# Substitutions in a minibinder against N-methyl-L-tryptophan oxidase

The target is N-methyl-L-tryptophan oxidase from Actinomycetes.

Target sequence: MSRPRVAVIGTGVIGATTTWQLARRGADVLAFDTYSPGHDRGASAGESRIFRTAYKEGSNYVPLLRRAGQLWRELETTASAELLTMCGGLTIGPADHPDVQAVQQCAEEHDLDHEVLDADLARKRFPQHRIDDDEVMVLDPAAGVLRPEPAVQAALRAAAEAGAKILPYHQITEVAETAQGWRITSAGKDFDVDHVVFAPGPWAHRLEPLRSLPIEVRRITACWFAAHDPAAHRPDRLPIAIRRHREAGFSCFPLLDGVSIKIVPHHLGWPALPDPDELPRSAEPEFARAASAAAQRLLPGVTPHPVRIGTFAEGFTPDEHALLGPLPGHRNATVMTGFSGHGFKLAPVFGEIGADLALRGSTEHDITQLAPHRFARA

Starting binder sequence: DDDDDEEVFLRALTRYFRRGIRRGDYEHFESLLAFYPEDDEEIFERILRIAEEHGGDEILERYFER

Computed backbone of the complex, before any changes:
Amino acid sequence: MSRPRVAVIGTGVIGATTTWQLARRGADVLAFDTYSPGHDRGASAGESRIFRTAYKEGSNYVPLLRRAGQLWRELETTASAELLTMCGGLTIGPADHPDVQAVQQCAEEHDLDHEVLDADLARKRFPQHRIDDDEVMVLDPAAGVLRPEPAVQAALRAAAEAGAKILPYHQITEVAETAQGWRITSAGKDFDVDHVVFAPGPWAHRLEPLRSLPIEVRRITACWFAAHDPAAHRPDRLPIAIRRHREAGFSCFPLLDGVSIKIVPHHLGWPALPDPDELPRSAEPEFARAASAAAQRLLPGVTPHPVRIGTFAEGFTPDEHALLGPLPGHRNATVMTGFSGHGFKLAPVFGEIGADLALRGSTEHDITQLAPHRFARA
Amino acid sequence: DDDDDEEVFLRALTRYFRRGIRRGDYEHFESLLAFYPEDDEEIFERILRIAEEHGGDEILERYFER
């Protein structure tokens, strides 16, 4: 029998890991490397993403997170790359905060190693964080930091070495269902394939078959602050953190660049960005002042002004879980989008699921919560 | 204490600026340049000085032509 031909539209981390998984199974894979000015700024500015296992978004993610961790290590070996540093992770806030409780409940339900530090012990162990008397830390040792740009490059390199065709500068102008599969039009050429995997990131609504999906694009802004003592802030001394303070909430990353700590302040909101190509190059001065105030209050080892600000676009669904599964109303199509700010860590297992669906029409993973049809009759 | 904060900040900023010049990637600096005239004129002037000292004239020309 001839090899199934599969198109992957998009080569961000989700598309790249899907292309890798398809190629290693011997599929005839065409990956369309689309290009957008806003996308490059967001990806370049990131430099770090969180990996977590004790999961506040729901304990049914734990089997997927365990598999993702294995696949990240396989990719590191295959590509001879350093992608995931398991520096541990902290969830910090009042003991009765729902996210603090959810992480603990998740860890208990799945028998995951964790520690709960009261305020006194937290201050002794992690003096990089200023801790109020009513706060605790939940330490997850099965957490760490991912390197996004190296991860995408490693996945695409591994995919190409396994036989995938990566088509650079191939913006999609049309996608049409055919009797035998799909026709992709790009760079003035038509490509006929048996199955299409849509991994468009925040550009889903640019593709006609995806236009009805319930996705709102939002702008996310990150700030970097210089560290007085870089050695104290490296991954061997400072885990990633999710902070849930009464006056501020942010993600916090250990120093990876020799000089600075990244935070992503979520308490300041993530405004709508209806056109991802209009992603602003800067943040409002009010945002930077508020991020500085949070850093000064909660991170005593950093300077008061950001040395770097970055923006990127992300698609959000109404329930803040991804869309992963067969595309409703179409045959021979898989959609992988709407990651709602927490999809990167799951990219290789989502890629495995995408390959299962494209090649076998089903997966052994439980993706019920992610199914695109969950919104079709709501 | 304020002087120590400022020195650490400017060293980190200089490192990022040199990296950006080598890579042709200055978007985060453009974000900061748009921000600092409103918030702290002294720091803005120091950012300009770093750009001049490290070959960033093209970035400054692009910024001021906006």

Nothing here comes from an assay; all structures and effects on binding are a model's predictions.

1. The first round makes A12->H and R15->K in binder helix 1, and the modelled interface deteriorates sharply. Both original residues lie against target V259. The variant cannot be placed reliably, so its contacts are unknown. Histidine may be too large for the space alanine occupies, but the two effects cannot be separated. The starting design remains the incumbent.

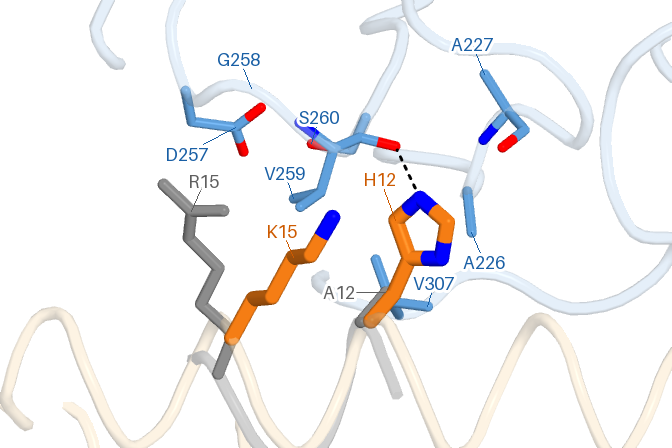
A12->H and R15->K near target A226, D257, V259 and V307, with old side chains gray, new ones orange and target residues blue. Here and below, any dashes link polar atoms that lie close in one sampled model; some don't hold up in repeat predictions, and the text doesn't count them.

2. With F9->Y and R19->L in helix 1, the design ranks lower and is set aside. Y9 keeps the ring's contacts with target T303, H305 and V307 and adds a hydrogen bond to the target P306 backbone. L19 gives up arginine's salt bridge to target E47 and finds no lasting partner, a loss that may outweigh the new bond.

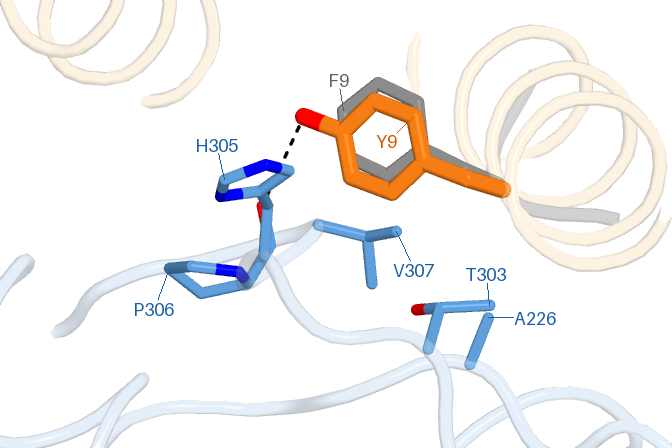
F9->Y beside target T303, H305, P306 and V307.

3. Together, L13->W in helix 1 and F35->Y in helix 2 are predicted to strengthen binding. W13 rests on target V307, which leucine only grazes. Whereas F35 meets only target A288, Y35 also reaches P285, R289 and P306 and hydrogen-bonds to H305. Binder D40 bonds to target H305 too, while binder S31 loses its bond to the target R281 backbone. Broader coverage plausibly explains the gain, and both substitutions are kept.

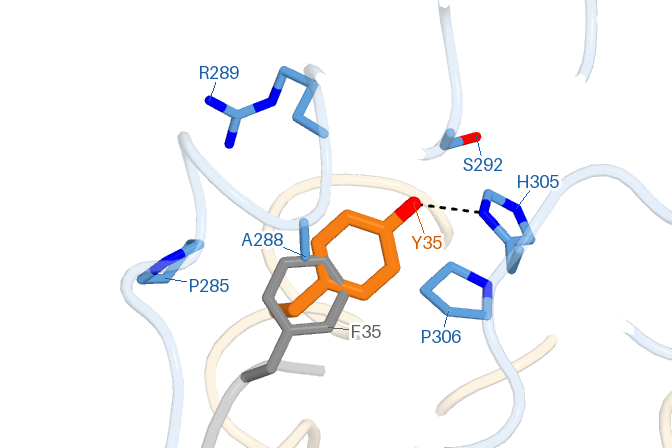
F35->Y among target P285, A288, R289, H305 and P306.

4. This round combines W13->I, Y16->H, S31->N and D39->E, and the modelled interface improves. In helix 1, I13 still touches target V307, and H16 preserves tyrosine's hydrogen bonds to target D257 and S260. In helix 2, N31 adds a hydrogen bond to the target I309 backbone, and E39 lies along target R289 while retaining the salt bridge. The longer reach of these two side chains may help, although neither is tested alone. Binder Y35 loses its bond to target H305. All four substitutions enter the incumbent.

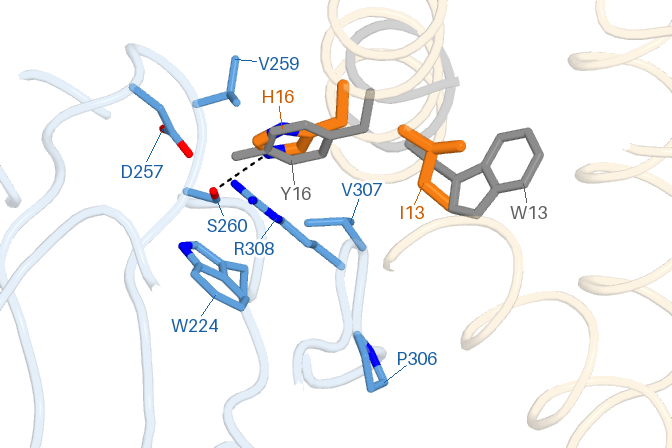
Y16->H and W13->I near target D257, S260, V307 and R308.

5. E27->R in helix 2 is predicted to be tolerated, ranking about level with the incumbent. A salt bridge to target R41 gives way to a pairing of like charges. Meanwhile, binder H28 gains hydrogen bonds to target R308 and the I309 backbone, which may offset the repulsion. The incumbent keeps E27.

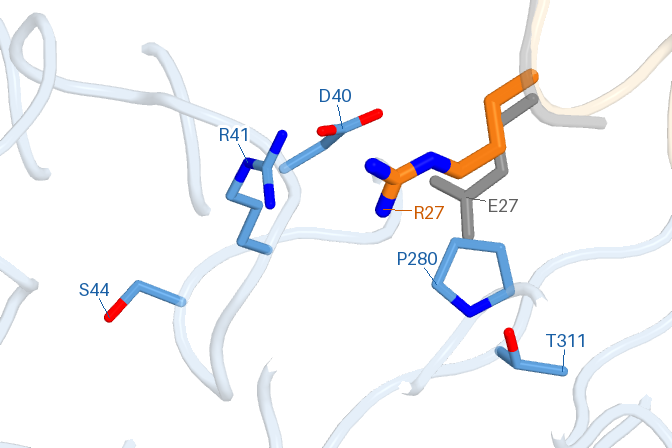
E27->R beside target D40, R41 and P280.

6. A variant carrying F9->N, D25->P and Y35->I ranks far lower and is discarded. In the incumbent, F9 covers target H305 and V307, Y35 spans a target helix and the nearby P306 and I309, and loop residue D25 has no stable partner. The variant yields no dependable pose. Removing both aromatic rings is a likely cause, though proline could also distort the binder loop.

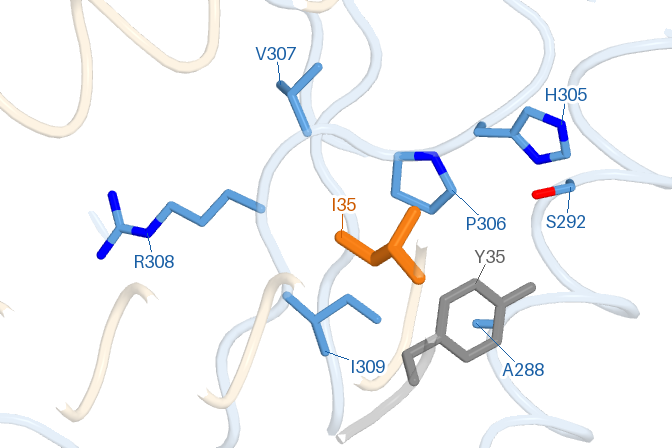
Y35->I near target A288, P306 and I309.

7. The set F9->L, E27->H, Y35->F and E39->D is predicted to weaken binding. L9 still meets target H305 and V307, but H27 loses the salt bridge to target R41, the shorter D39 loses the one to target R289, and F35 no longer reaches target P285. These losses along helix 2 may add up, and none of the substitutions is retained.

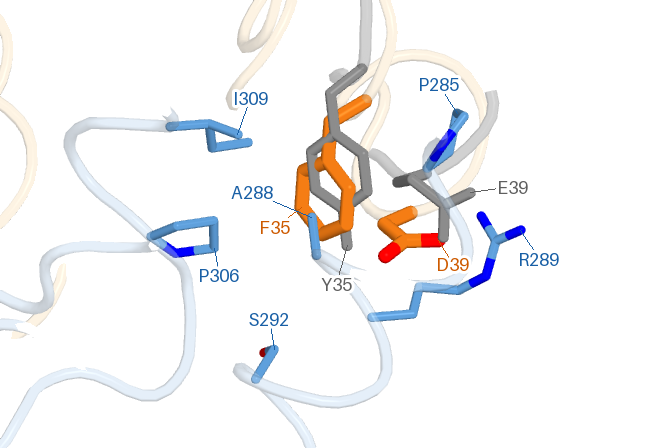
Y35->F and E39->D near target P285, A288 and R289.

8. Under H16->D, E27->G, Y35->L and I43->Q, the modelled interface deteriorates severely, and the incumbent stands. The original residues supply, respectively, hydrogen bonds to target D257 and S260, the salt bridge to R41, broad contact around A288, and a contact from binder helix 3 to target H305. With no trustworthy pose, the cause is uncertain. Aspartate could repel target D257, and glycine could destabilize binder helix 2.

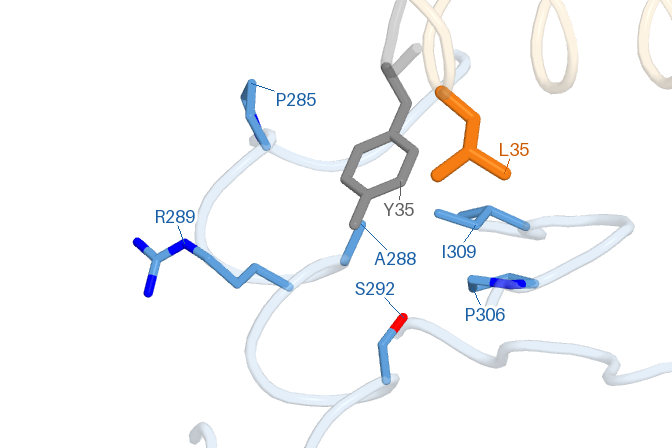
Y35->L among target P285, A288, R289 and I309.

9. A12->I and L32->I are jointly predicted to be highly damaging and are dropped. Binder A12 nestles among target A226, V259 and V307, while L32 in helix 2 lies along target P306 to I309. The model finds no convincing placement for the variant. Isoleucine branches close to the backbone and may fit poorly where either helix closely approaches the target's strands.

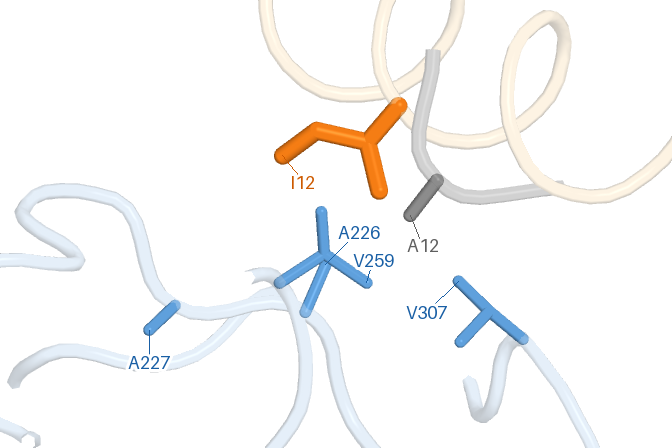
A12->I beside target A226, V259 and V307.

10. With F9->W, R15->K, E39->L and R66->K, the design ranks far lower, leaving the incumbent unchanged. W9 keeps phenylalanine's contacts and bonds to the target P306 backbone, and K15 reproduces arginine's contacts with target D257 and V259. At the binder's end, K66 loses only a glancing contact with target R281. L39 abandons the salt bridge to target R289 and touches H305 instead. That is the clearest loss, but the contacts do not fully explain so large a decline.

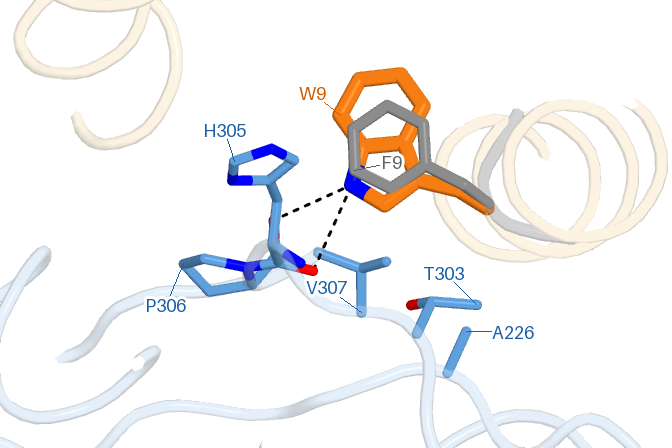
F9->W beside target H305, P306 and V307.

11. Y35->F alone is predicted to weaken binding greatly. Without its hydroxyl, the ring keeps target A288 and I309 but loses P285, R289 and P306, and binder N31 and L32 no longer lie against target I309. Y35 shows no hydrogen bond to the target in the incumbent, so the hydroxyl may instead help seat helix 2. Why round 7 suffers less with the same substitution is unclear. Y35 stays.

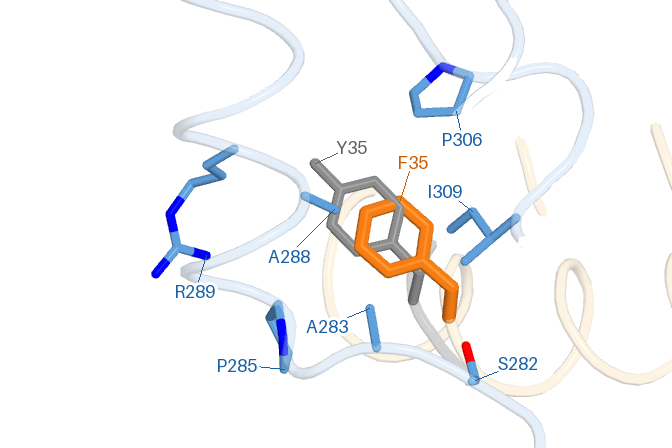
Y35->F among target P285, A288, R289, P306 and I309.

12. The single substitution H28->D in helix 2 is predicted to be advantageous. Histidine simply rests against target R308, whereas aspartate forms salt bridges with both target R41 and R308 and touches I309. Binder D25 also gains a salt bridge to target R41. A negative charge appears well suited to this pair of arginines, and D28 joins the incumbent.

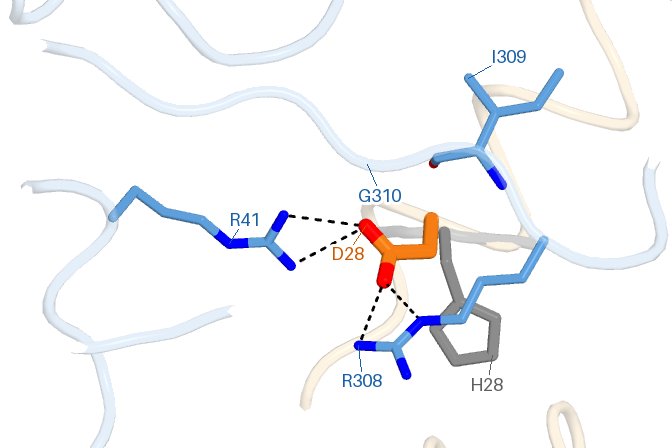
H28->D near target R41, R308 and I309.

13. After D5->T, E27->R and Y36->L, the modelled interface deteriorates. T5 in helix 1 still touches target H228 but loses the hydrogen bond. R27 forms a salt bridge to target D40 in place of glutamate's to target R41. In helix 2, L36 holds no persistent contact, forfeiting tyrosine's hydrogen bond to the target P306 backbone, while binder L32 and Y35 also lose contacts. Helix 2 may thus be less well anchored, and the variant is not kept.

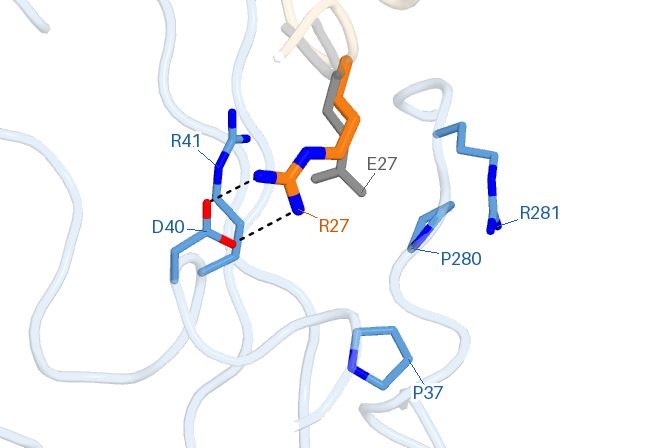
E27->R near target D40, R41, P280 and R281.

14. D1->V and A12->G leave the ranking essentially unchanged. Binder position 1 has no stable target contact in either form. G12 only brushes target A226 and V307 and lets go of V259, but binder V8 and F9 gain contact with target T303, perhaps in compensation. Position 12 seems to accept a smaller residue more readily than a larger one. The incumbent is retained.

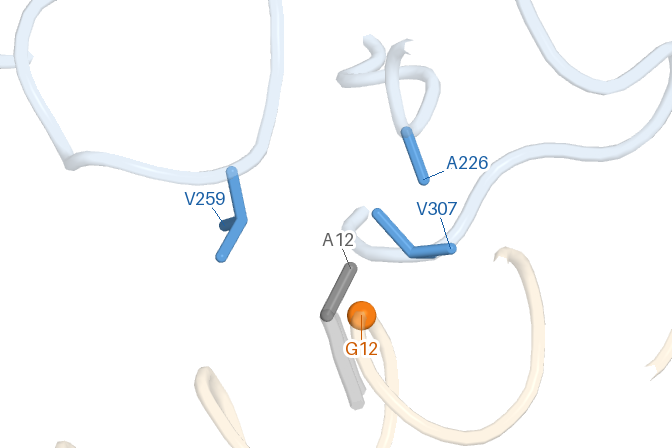
A12->G beside target A226, V259 and V307.

15. Combining D5->T, R15->F and E27->R gives a design that ranks higher, and all three are adopted. T5 trades the hydrogen bond to target H228 for added contact with T303. F15 loses arginine's bond to the target D257 backbone but lays its ring against D257 and V259, and binder H16 also loses its bond to D257. R27 again pairs with target D40. Round 13 shares T5 and R27, which suggests that the difference comes from adding F15, keeping Y36, or both.

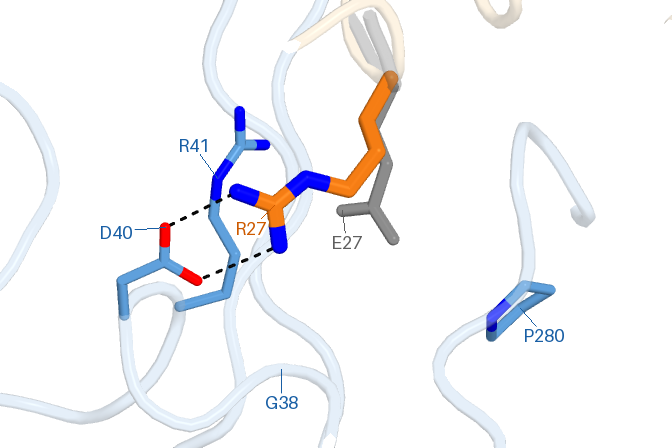
E27->R near target G38, D40, R41 and P280.

The round 15 design is the best overall, ranking far above the start with a confidently predicted interface.

Final binder sequence: DDDDTEEVFLRAITFHFRRGIRRGDYRDFENLLAYYPEEDEEIFERILRIAEEHGGDEILERYFER

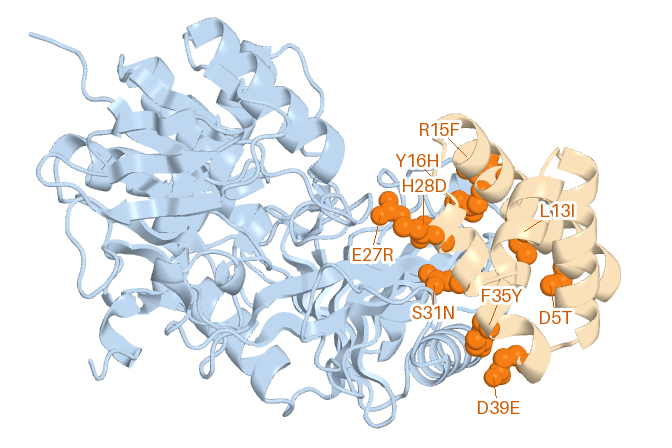
The final complex, with the target pale blue, the binder pale orange and side chains that differ from the start as orange spheres.

The predictions favor a binder that covers target T303 to I309 with two helices and matches the surrounding charges. On binder helix 1, the preferred pattern is hydrophobic F9 and I13 against target V307, a small residue at position 12, and a hydrogen-bonding ring at 16 facing target S260. F15 over target V259 and R19 near target E47 also belong to the best design, though neither is tested alone.

The firmest evidence concerns binder helix 2, where single substitutions favor aspartate at 28, between target R41 and R308, and tyrosine over phenylalanine at 35. Around these, the best design places L32 on the target strand, N31 and Y36 in hydrogen bonds with the target backbone, and E39 against target R289. Binder position 27 accepts either charge, probably because target D40 and R41 lie side by side.

The predictions argue most directly against removing the Y35 hydroxyl. With less certainty, because the substitutions come in groups, they also disfavor bulk at binder position 12, isoleucine at 32, replacing F9 or Y36, and giving up the salt bridges at 19 and 39.